TsaE is a bacterial protein that helps make threonylcarbamoyladenosine, a modified nucleoside of tRNA. The site considered here comprised its N-terminal strand, the neighbouring helix and a stretch near its C-terminus.

Target sequence: MKKAVCQSASDGVTKAFARKLVTSLTNGGLLLLEGELGAGKTTFVQGIAEALGVTQRVTSPTFTLLNVYETHHHFIRQLVHIDLYRLHSATETTELDIPLWLSRPDALVVVEWPERAPELWKNALGTIRFQLGEISSHRVLEVEGQMAAVFGATE

Starting binder, a 63-residue minibinder: MKEVSLELHPNLDNPDEWIVFATTVDEKGYGYMDAQPLTDKQIEELKKKLRKNGYKIIKFEKV

Predicted complex (target, then binder):
């Protein structure tokens, strides 16, 4: 399994990591973001959105569970942002059409708190675990999966 | 010998700086990357410090 560790000193650097990831993509796909509240997951999604040319304000869909954004990217036409933090039961996800979004090659699906419904996620590009650093503005991103190559992993 | 790759990306928030990604890879193929905003002067200081500490800069690229 490919692994990489990224050190981020600020929200701006976290977004720069996200931009580097988006630049590497030739299709949509599935990205899983794990980590504590406030550890940088939503900042990373905002960086993805900026790199895709999303013009709407991007906020975490804690109450609606899922937001869809139109992009200005030539391959990835939609950013699907899912946040399962407040997920009460798995049946709440059946109305979200998640399998439909996952089947589209032009959709990038980004999931915060994927461990709240672990059975839904297959064939992810990778998982990023966000951790707070020793300094309050610092974050550590532990990347696993094929996309770890973007951040220096080999094999 | 320790090897490091440097990639410079424009800093969208400050045009006088680059976001400098520094990447190393260990024996298991695990990547280690950090990034920081640096000016051209600070980048030259970084290169000198890396070489003094035994790193070979195997890549230096502006994107």
């Amino acid at each position: 399994m490919k692994k990489a560790v990224c050190q981020s000193a600020s929200d701006g650097v976290t977004k720069a990591f996200a931009r580097k990831l988006v630049t590497s993509l030739t299709n949509g796909g599935l990205l899983l973001l794990e980590g504590e509240l406030g550890a940088g997951k939503t900042t990373f999604v905002q960086g993805i959105a900026e790199a895709l040319g999303v013009t709407q304000r991007v906020t975490s869909p804690t109450f609606t569970l899922l937001n869809v954004y139109e992009t200005h990217h030539h391959f990835i036409r939609q950013l699907v942002h899912i946040d399962l933090y407040r997920l009460h039961s798995a049946t709440e996800t059946t109305e979200l059409d998640i399998p439909l979004w996952l089947s589209r090659p032009d959709a990038l699906v980004v999931v915060e708190w994927p461990e709240r419904a672990p059975e839904l996620w297959k064939n992810a590009l990778g998982t990023i675990r966000f951790q707070l650093g020793e300094i309050s503005s610092h974050r550590v991103l532990e990347v696993e999966g094929q996309m770890a190559a973007v951040f220096g992993a080999t094999e | 010998m320790k090897e490091v790759s440097l990639e410079l990306h424009p800093n969208l928030d400050n045009p006088d700086e680059w976001i400098v990604f520094a990447t190393t890879v260990d024996e298991k193929g695990y990547g280690y990357m950090d990034a920081q905003p640096l000016t051209d002067k600070q980048i030259e200081e970084l290169k000198k410090k890396l070489r003094k500490n035994g790193y070979k800069i195997i890549k230096f690229e502006k994107v």

Every structure and binding effect described here came from computer prediction, so each is a plausible estimate rather than a measurement.

In the starting model, the binder's third strand ran alongside the target's N-terminal strand, making backbone hydrogen bonds to target Lys3, Val5 and Gln7. Side chains from its first two strands met the target helix. Each mutant was built on the running best, initially this design.

The first mutant combined E7K, Y30F, G31P and P37F. Binder Glu7 had formed a salt bridge with target Lys20, Tyr30 had rested on target Lys3, Gly31 had hydrogen-bonded to the backbone of target Lys3 and Val5, and Pro37 had grazed target Val13. For this variant, predicted affinity fell sharply, and no reliable pose emerged. Proline lacks the backbone NH used in strand pairing, and Lys7 would face another positive charge, but no single swap could be blamed.

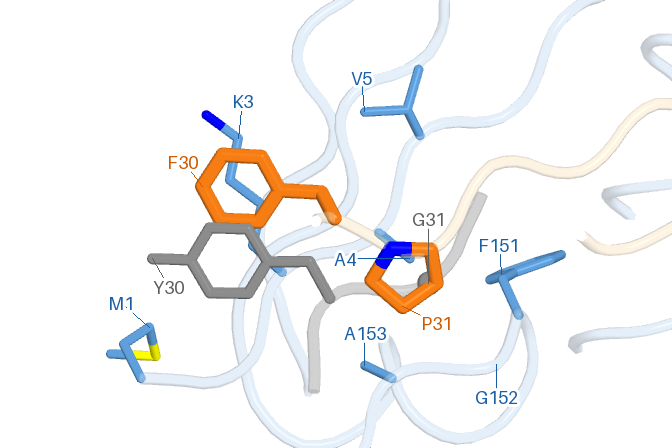
G31P and Y30F near target Lys3, Ala4 and Val5, with old side chains in gray, new ones in orange and target residues in blue. Dashes in these pictures mark polar contacts in a single prediction; the discussion ignores those that don't recur across predictions.

A35L changed a third-strand alanine that lay against Phe17 of the target helix. Once the swap was made, the binder was predicted to grip far more loosely than the running best. The model could not place it with confidence. Leucine is hydrophobic enough for a phenylalanine neighbour, so its bulk was the likelier problem.

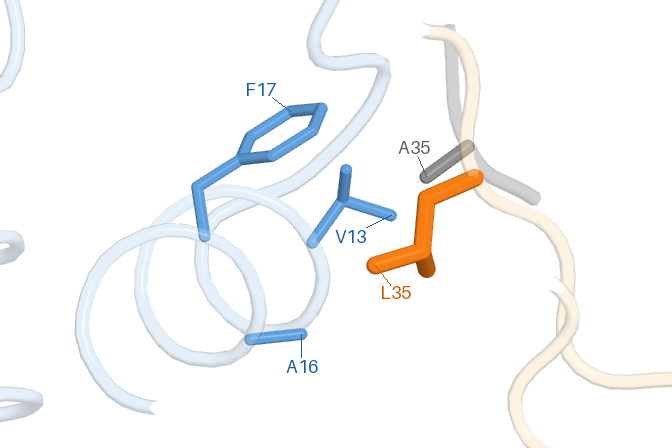
A35L with target Val13, Ala16 and Phe17.

A35H put an imidazole ring at the same spot beside target Phe17. This mutant showed greatly reduced predicted binding, again without a dependable pose. The space where the strand met the helix probably held little more than a methyl group.

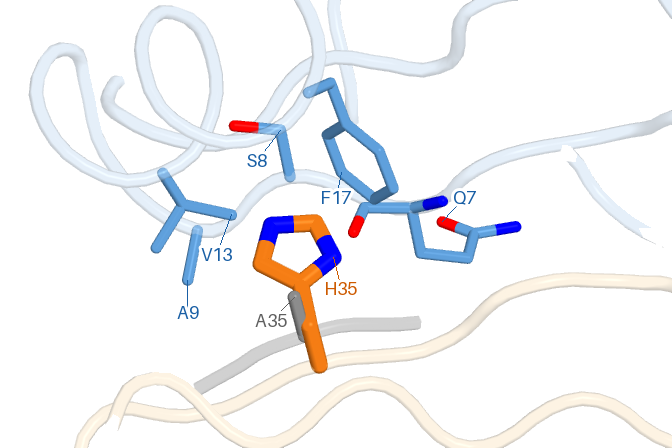
A35H, laid onto the earlier design's pose, with target Gln7, Ala9, Val13 and Phe17.

Y32F removed the hydroxyl from a third-strand tyrosine that leaned on target Val5. With this swap, the complex was predicted to be less stable. Phe32 still touched Val5, so the contacts did not explain the loss, though the position may have preferred some polarity.

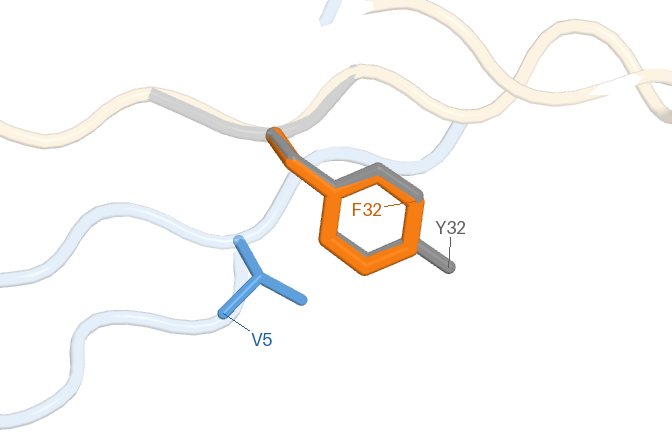
Y32F beside target Val5.

G31I added a branched side chain to the glycine paired with target Lys3 and Val5. In comparison to the running best, the mutant showed a large loss of predicted affinity. No trustworthy pose was found. Isoleucine generally suits strands, but here it probably crowded the target's C-terminal stretch and kept the backbones apart.

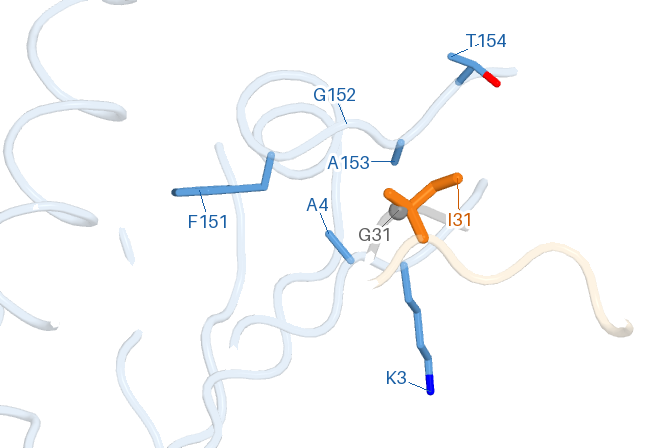
G31I among target Lys3, Ala4 and Phe151 to Thr154.

Y32L replaced the ring lying on target Val5 with an aliphatic side chain. For this mutant, predicted affinity fell. Leu32 only brushed target Val5 and Phe151, while binder His9 gained contact with target Lys20 and binder Val25 with target Thr154. Those additions apparently did not offset poorer packing or lost polarity at position 32.

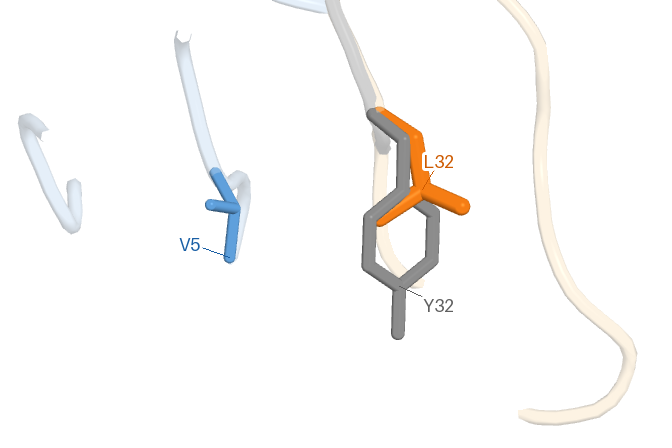
Y32L beside target Val5.

M33V shortened a methionine in the middle of the third strand, which hydrogen-bonded to the backbone of target Val5 and Gln7 and touched target Phe17, Lys20 and Phe151. Once it was made, the binder was expected to grip more tightly than the running best. Val33 kept the hydrogen bonds and both phenylalanines, and exchanged Lys20 for target Cys6, while binder Asp34 lost contact with target Gln7. A compact, strand-favouring side chain probably fitted this hydrophobic patch better than flexible methionine. M33V was carried forward.

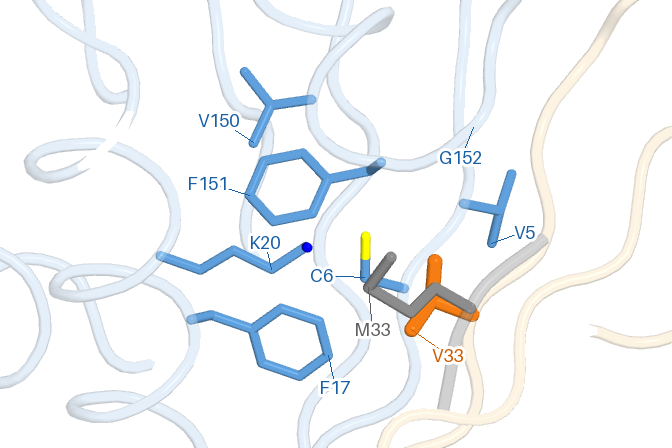
M33V with target Val5, Cys6, Phe17, Lys20 and Phe151.

E7D, L12K, F21A and P37F were made together. Binder Glu7 had paired with target Lys20, Leu12 had rested on target Arg19, Phe21 had covered target Ala16, Phe17 and Lys20, and Pro37 had just reached target Val13. The mutant showed much weaker predicted binding and had no convincing pose. Removing the Phe21 ring and setting a lysine near Arg19 were both plausible causes, but the swaps could not be separated.

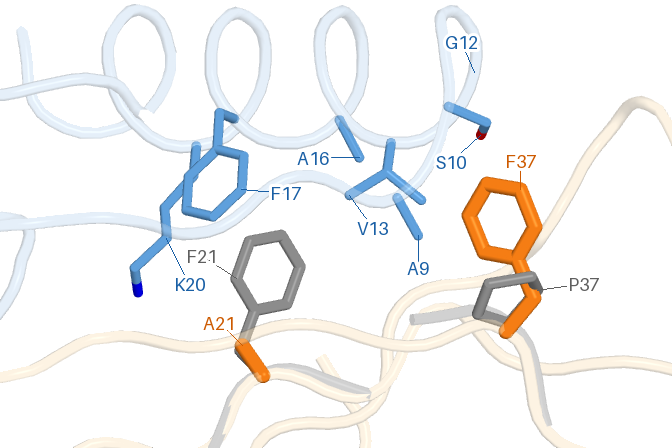
P37F and F21A, laid onto the earlier design's pose, with target Val13, Ala16, Phe17 and Lys20.

Y32H exchanged the tyrosine on target Val5 for histidine. With this swap, the modelled complex was far more stable. His32 still lay on Val5, and binder Gly29 gained a further hydrogen bond from its backbone to target Thr154. Since phenylalanine and leucine had both fared worse than tyrosine, a small polar ring may have suited the position, although the contacts hardly accounted for so large a gain. This mutant became the running best.

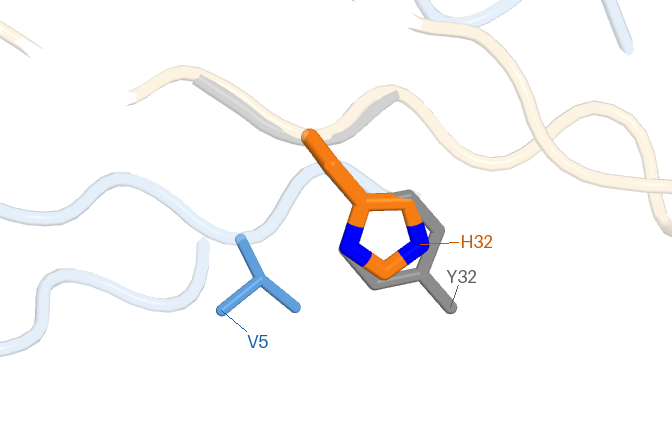
Y32H beside target Val5.

K28D reversed the charge of a binder loop residue that had no steady contact with the target. In comparison to the running best, the mutant showed a loss of predicted affinity. Asp28 came just within reach of target Glu155. Repulsion between the two acids was possible, but so faint a contact was weak evidence.

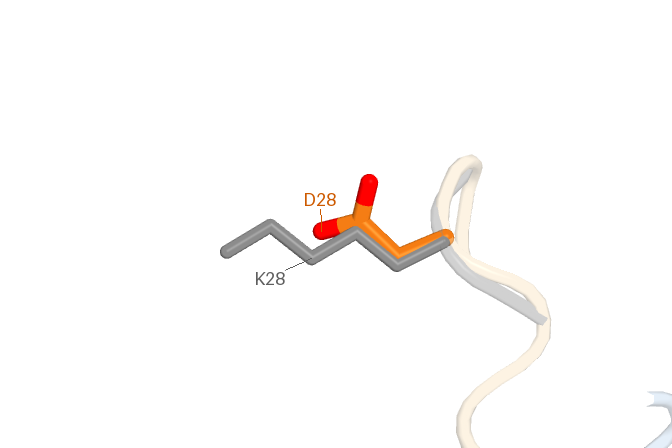
K28D, with no target residue close enough to be drawn.

H9E altered a first-strand histidine that by then rested on target Lys20. For this variant, predicted affinity dropped. Glu9 formed a salt bridge with target Arg19, and binder Leu12 lost its contact with that arginine. An exposed ion pair, which competes with water, was probably worth less than the packing given up.

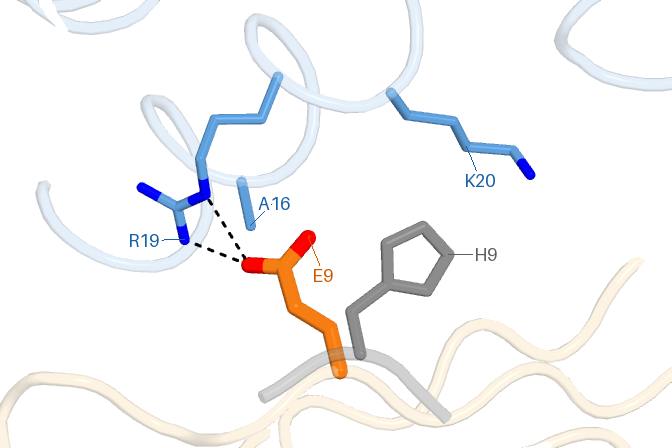
H9E with target Ala16, Arg19 and Lys20.

Another mutant combined K28D, Y30N, G31A and L50Y. Binder Tyr30 had lain on target Lys3 and Gly31 had paired with target Lys3 and Val5, while neither Lys28 nor the helix residue Leu50 touched the target steadily. Once these swaps were made, the binder was predicted to hold on more tightly than the running best.

Asn30 kept the contact with target Lys3 and added a hydrogen bond to its backbone. Ala31 preserved the strand pairing and nestled against target Ala4, Gly152 and Ala153, and binder Ala35 gained a backbone hydrogen bond with target Ala9. Asp28 grazed target Lys2, and Tyr50 made no steady contact. A methyl group may have filled a space too small for isoleucine, but the gain belonged to the set as a whole, which included a swap that had fared worse alone. All four were carried forward.

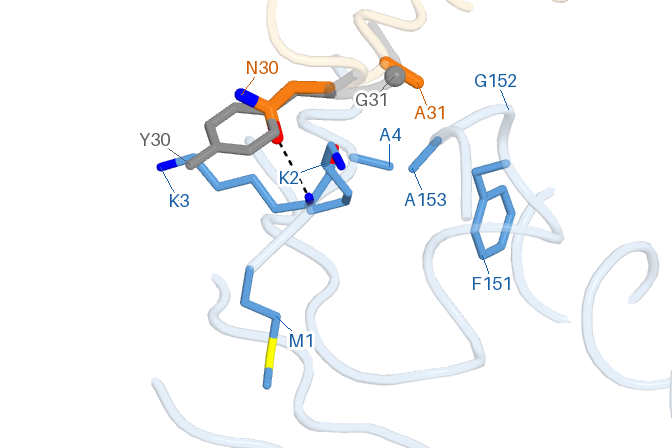
G31A and Y30N with target Lys3, Ala4, Gly152 and Ala153.

F21R replaced the second-strand ring that covered target Ala16, Phe17 and Lys20. The mutant showed sharply reduced predicted binding. Arg21 still reached Phe17 and Lys20, but it lost Ala16 and brought a positive charge close to the lysine. Repulsion and poorer hydrophobic cover likely outweighed a new hydrogen bond from the backbone of binder Asp28 to target Lys2.

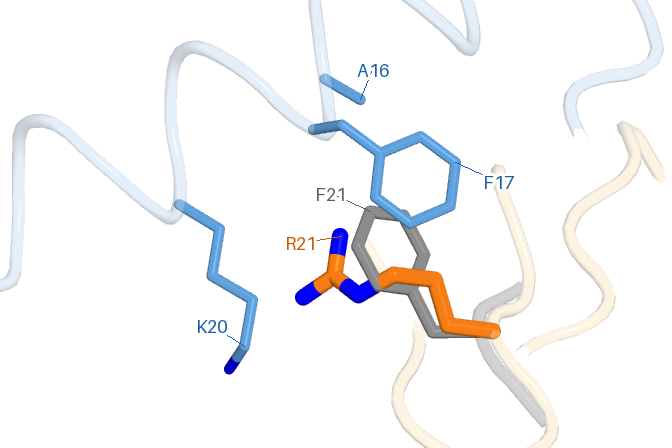
F21R with target Ala16, Phe17 and Lys20.

V33E put an acid in place of the valine that paired with target Val5 and Gln7 and touched target Cys6, Phe17 and Phe151. With this swap, the complex was predicted to be much less stable. Glu33 kept its backbone bonds and both phenylalanines and gained a salt bridge with target Lys20, but no longer touched Cys6. Binder Ile19 lost target Val13, Asn30 stopped packing against target Lys3, and Ala35 lost its backbone bond with target Gln7. Placing a charge among hydrophobic groups probably cost more than the salt bridge returned.

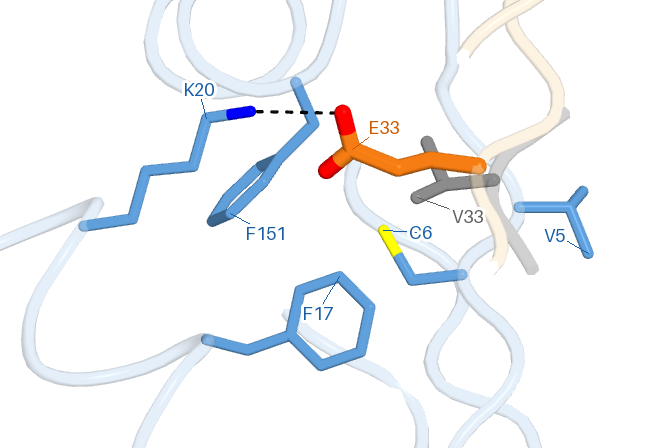
V33E with target Val5, Cys6, Phe17, Lys20 and Phe151.

A35E changed the alanine on target Phe17, which now also hydrogen-bonded to the backbone of target Gln7 and Ala9. In comparison to the running best, the mutant showed a steep loss of predicted affinity. Its pose was too uncertain to interpret. Glutamate presumably brought both excess bulk and charge into a tight, nonpolar space.

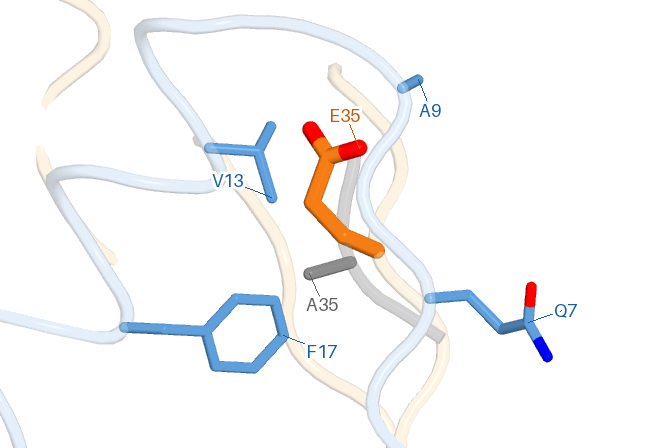
A35E with target Gln7, Ala9, Val13 and Phe17.

A35H was tried again, now in a binder whose Ala35 paired with target Gln7 and Ala9 as well as touching target Phe17. For this variant, predicted affinity fell steeply. His35 hydrogen-bonded to the backbone of target Ala9 and lay against Ala9 and Val13, but the original strand pairing and the Phe17 contact were gone. Binder Ile19 lost target Ala16, Val33 lost target Phe151, and Phe21 traded target Lys20 for Val13, while binder Lys59 came close to the like-charged Lys20. The larger side chain seemed to have levered the binder out of position.

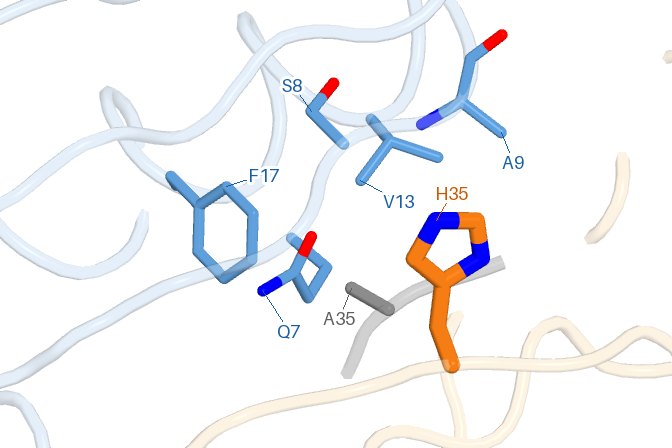
A35H with target Gln7, Ala9, Val13 and Phe17.

G29V added a side chain at the start of the third strand, where the glycine's backbone hydrogen-bonded to target Thr154. Once it was made, the binder was expected to grip more loosely than the running best. Val29 lost those bonds and only skimmed target Lys2, Ala153 and Thr154. Glycine's small size and flexibility had probably allowed the close approach.

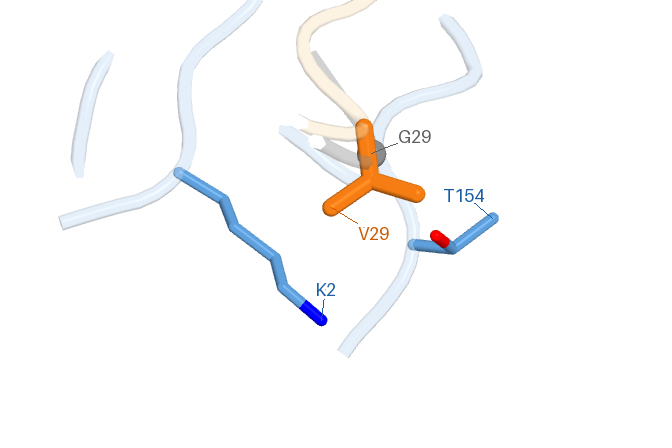
G29V with target Lys2 and Thr154.

The best design overall carried K28D, Y30N, G31A, Y32H, M33V and L50Y. It was predicted to bind far better than the starting design, and its interface was modelled with confidence.

Final binder: MKEVSLELHPNLDNPDEWIVFATTVDEDGNAHVDAQPLTDKQIEELKKKYRKNGYKIIKFEKV

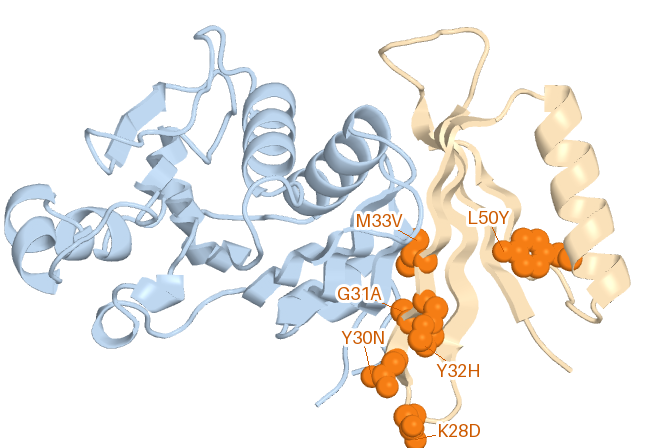
The final complex, with the target in pale blue, the binder in pale orange and side chains that differ from the start as orange spheres.

Against this target, the predictions favoured a binder strand paired with target Lys3, Val5, Gln7 and Ala9, with small side chains at the tight spots. These were glycine at binder position 29 beside target Thr154, alanine or glycine at 31, valine at 33 against target Cys6, Phe17 and Phe151, and alanine at 35 against Phe17. Histidine was the best residue tried at 32, over target Val5, and Asn30 was supported only as part of a combination. Against the target helix, the favoured design kept aromatic Phe21, hydrophobic Ile19 and Leu12, His9, and the salt bridge from Glu7 to target Lys20. The predictions argued against bulk at 29, 31 and 35, purely hydrophobic residues at 32, charge at 21 and 33, and new salt bridges made at the expense of packing.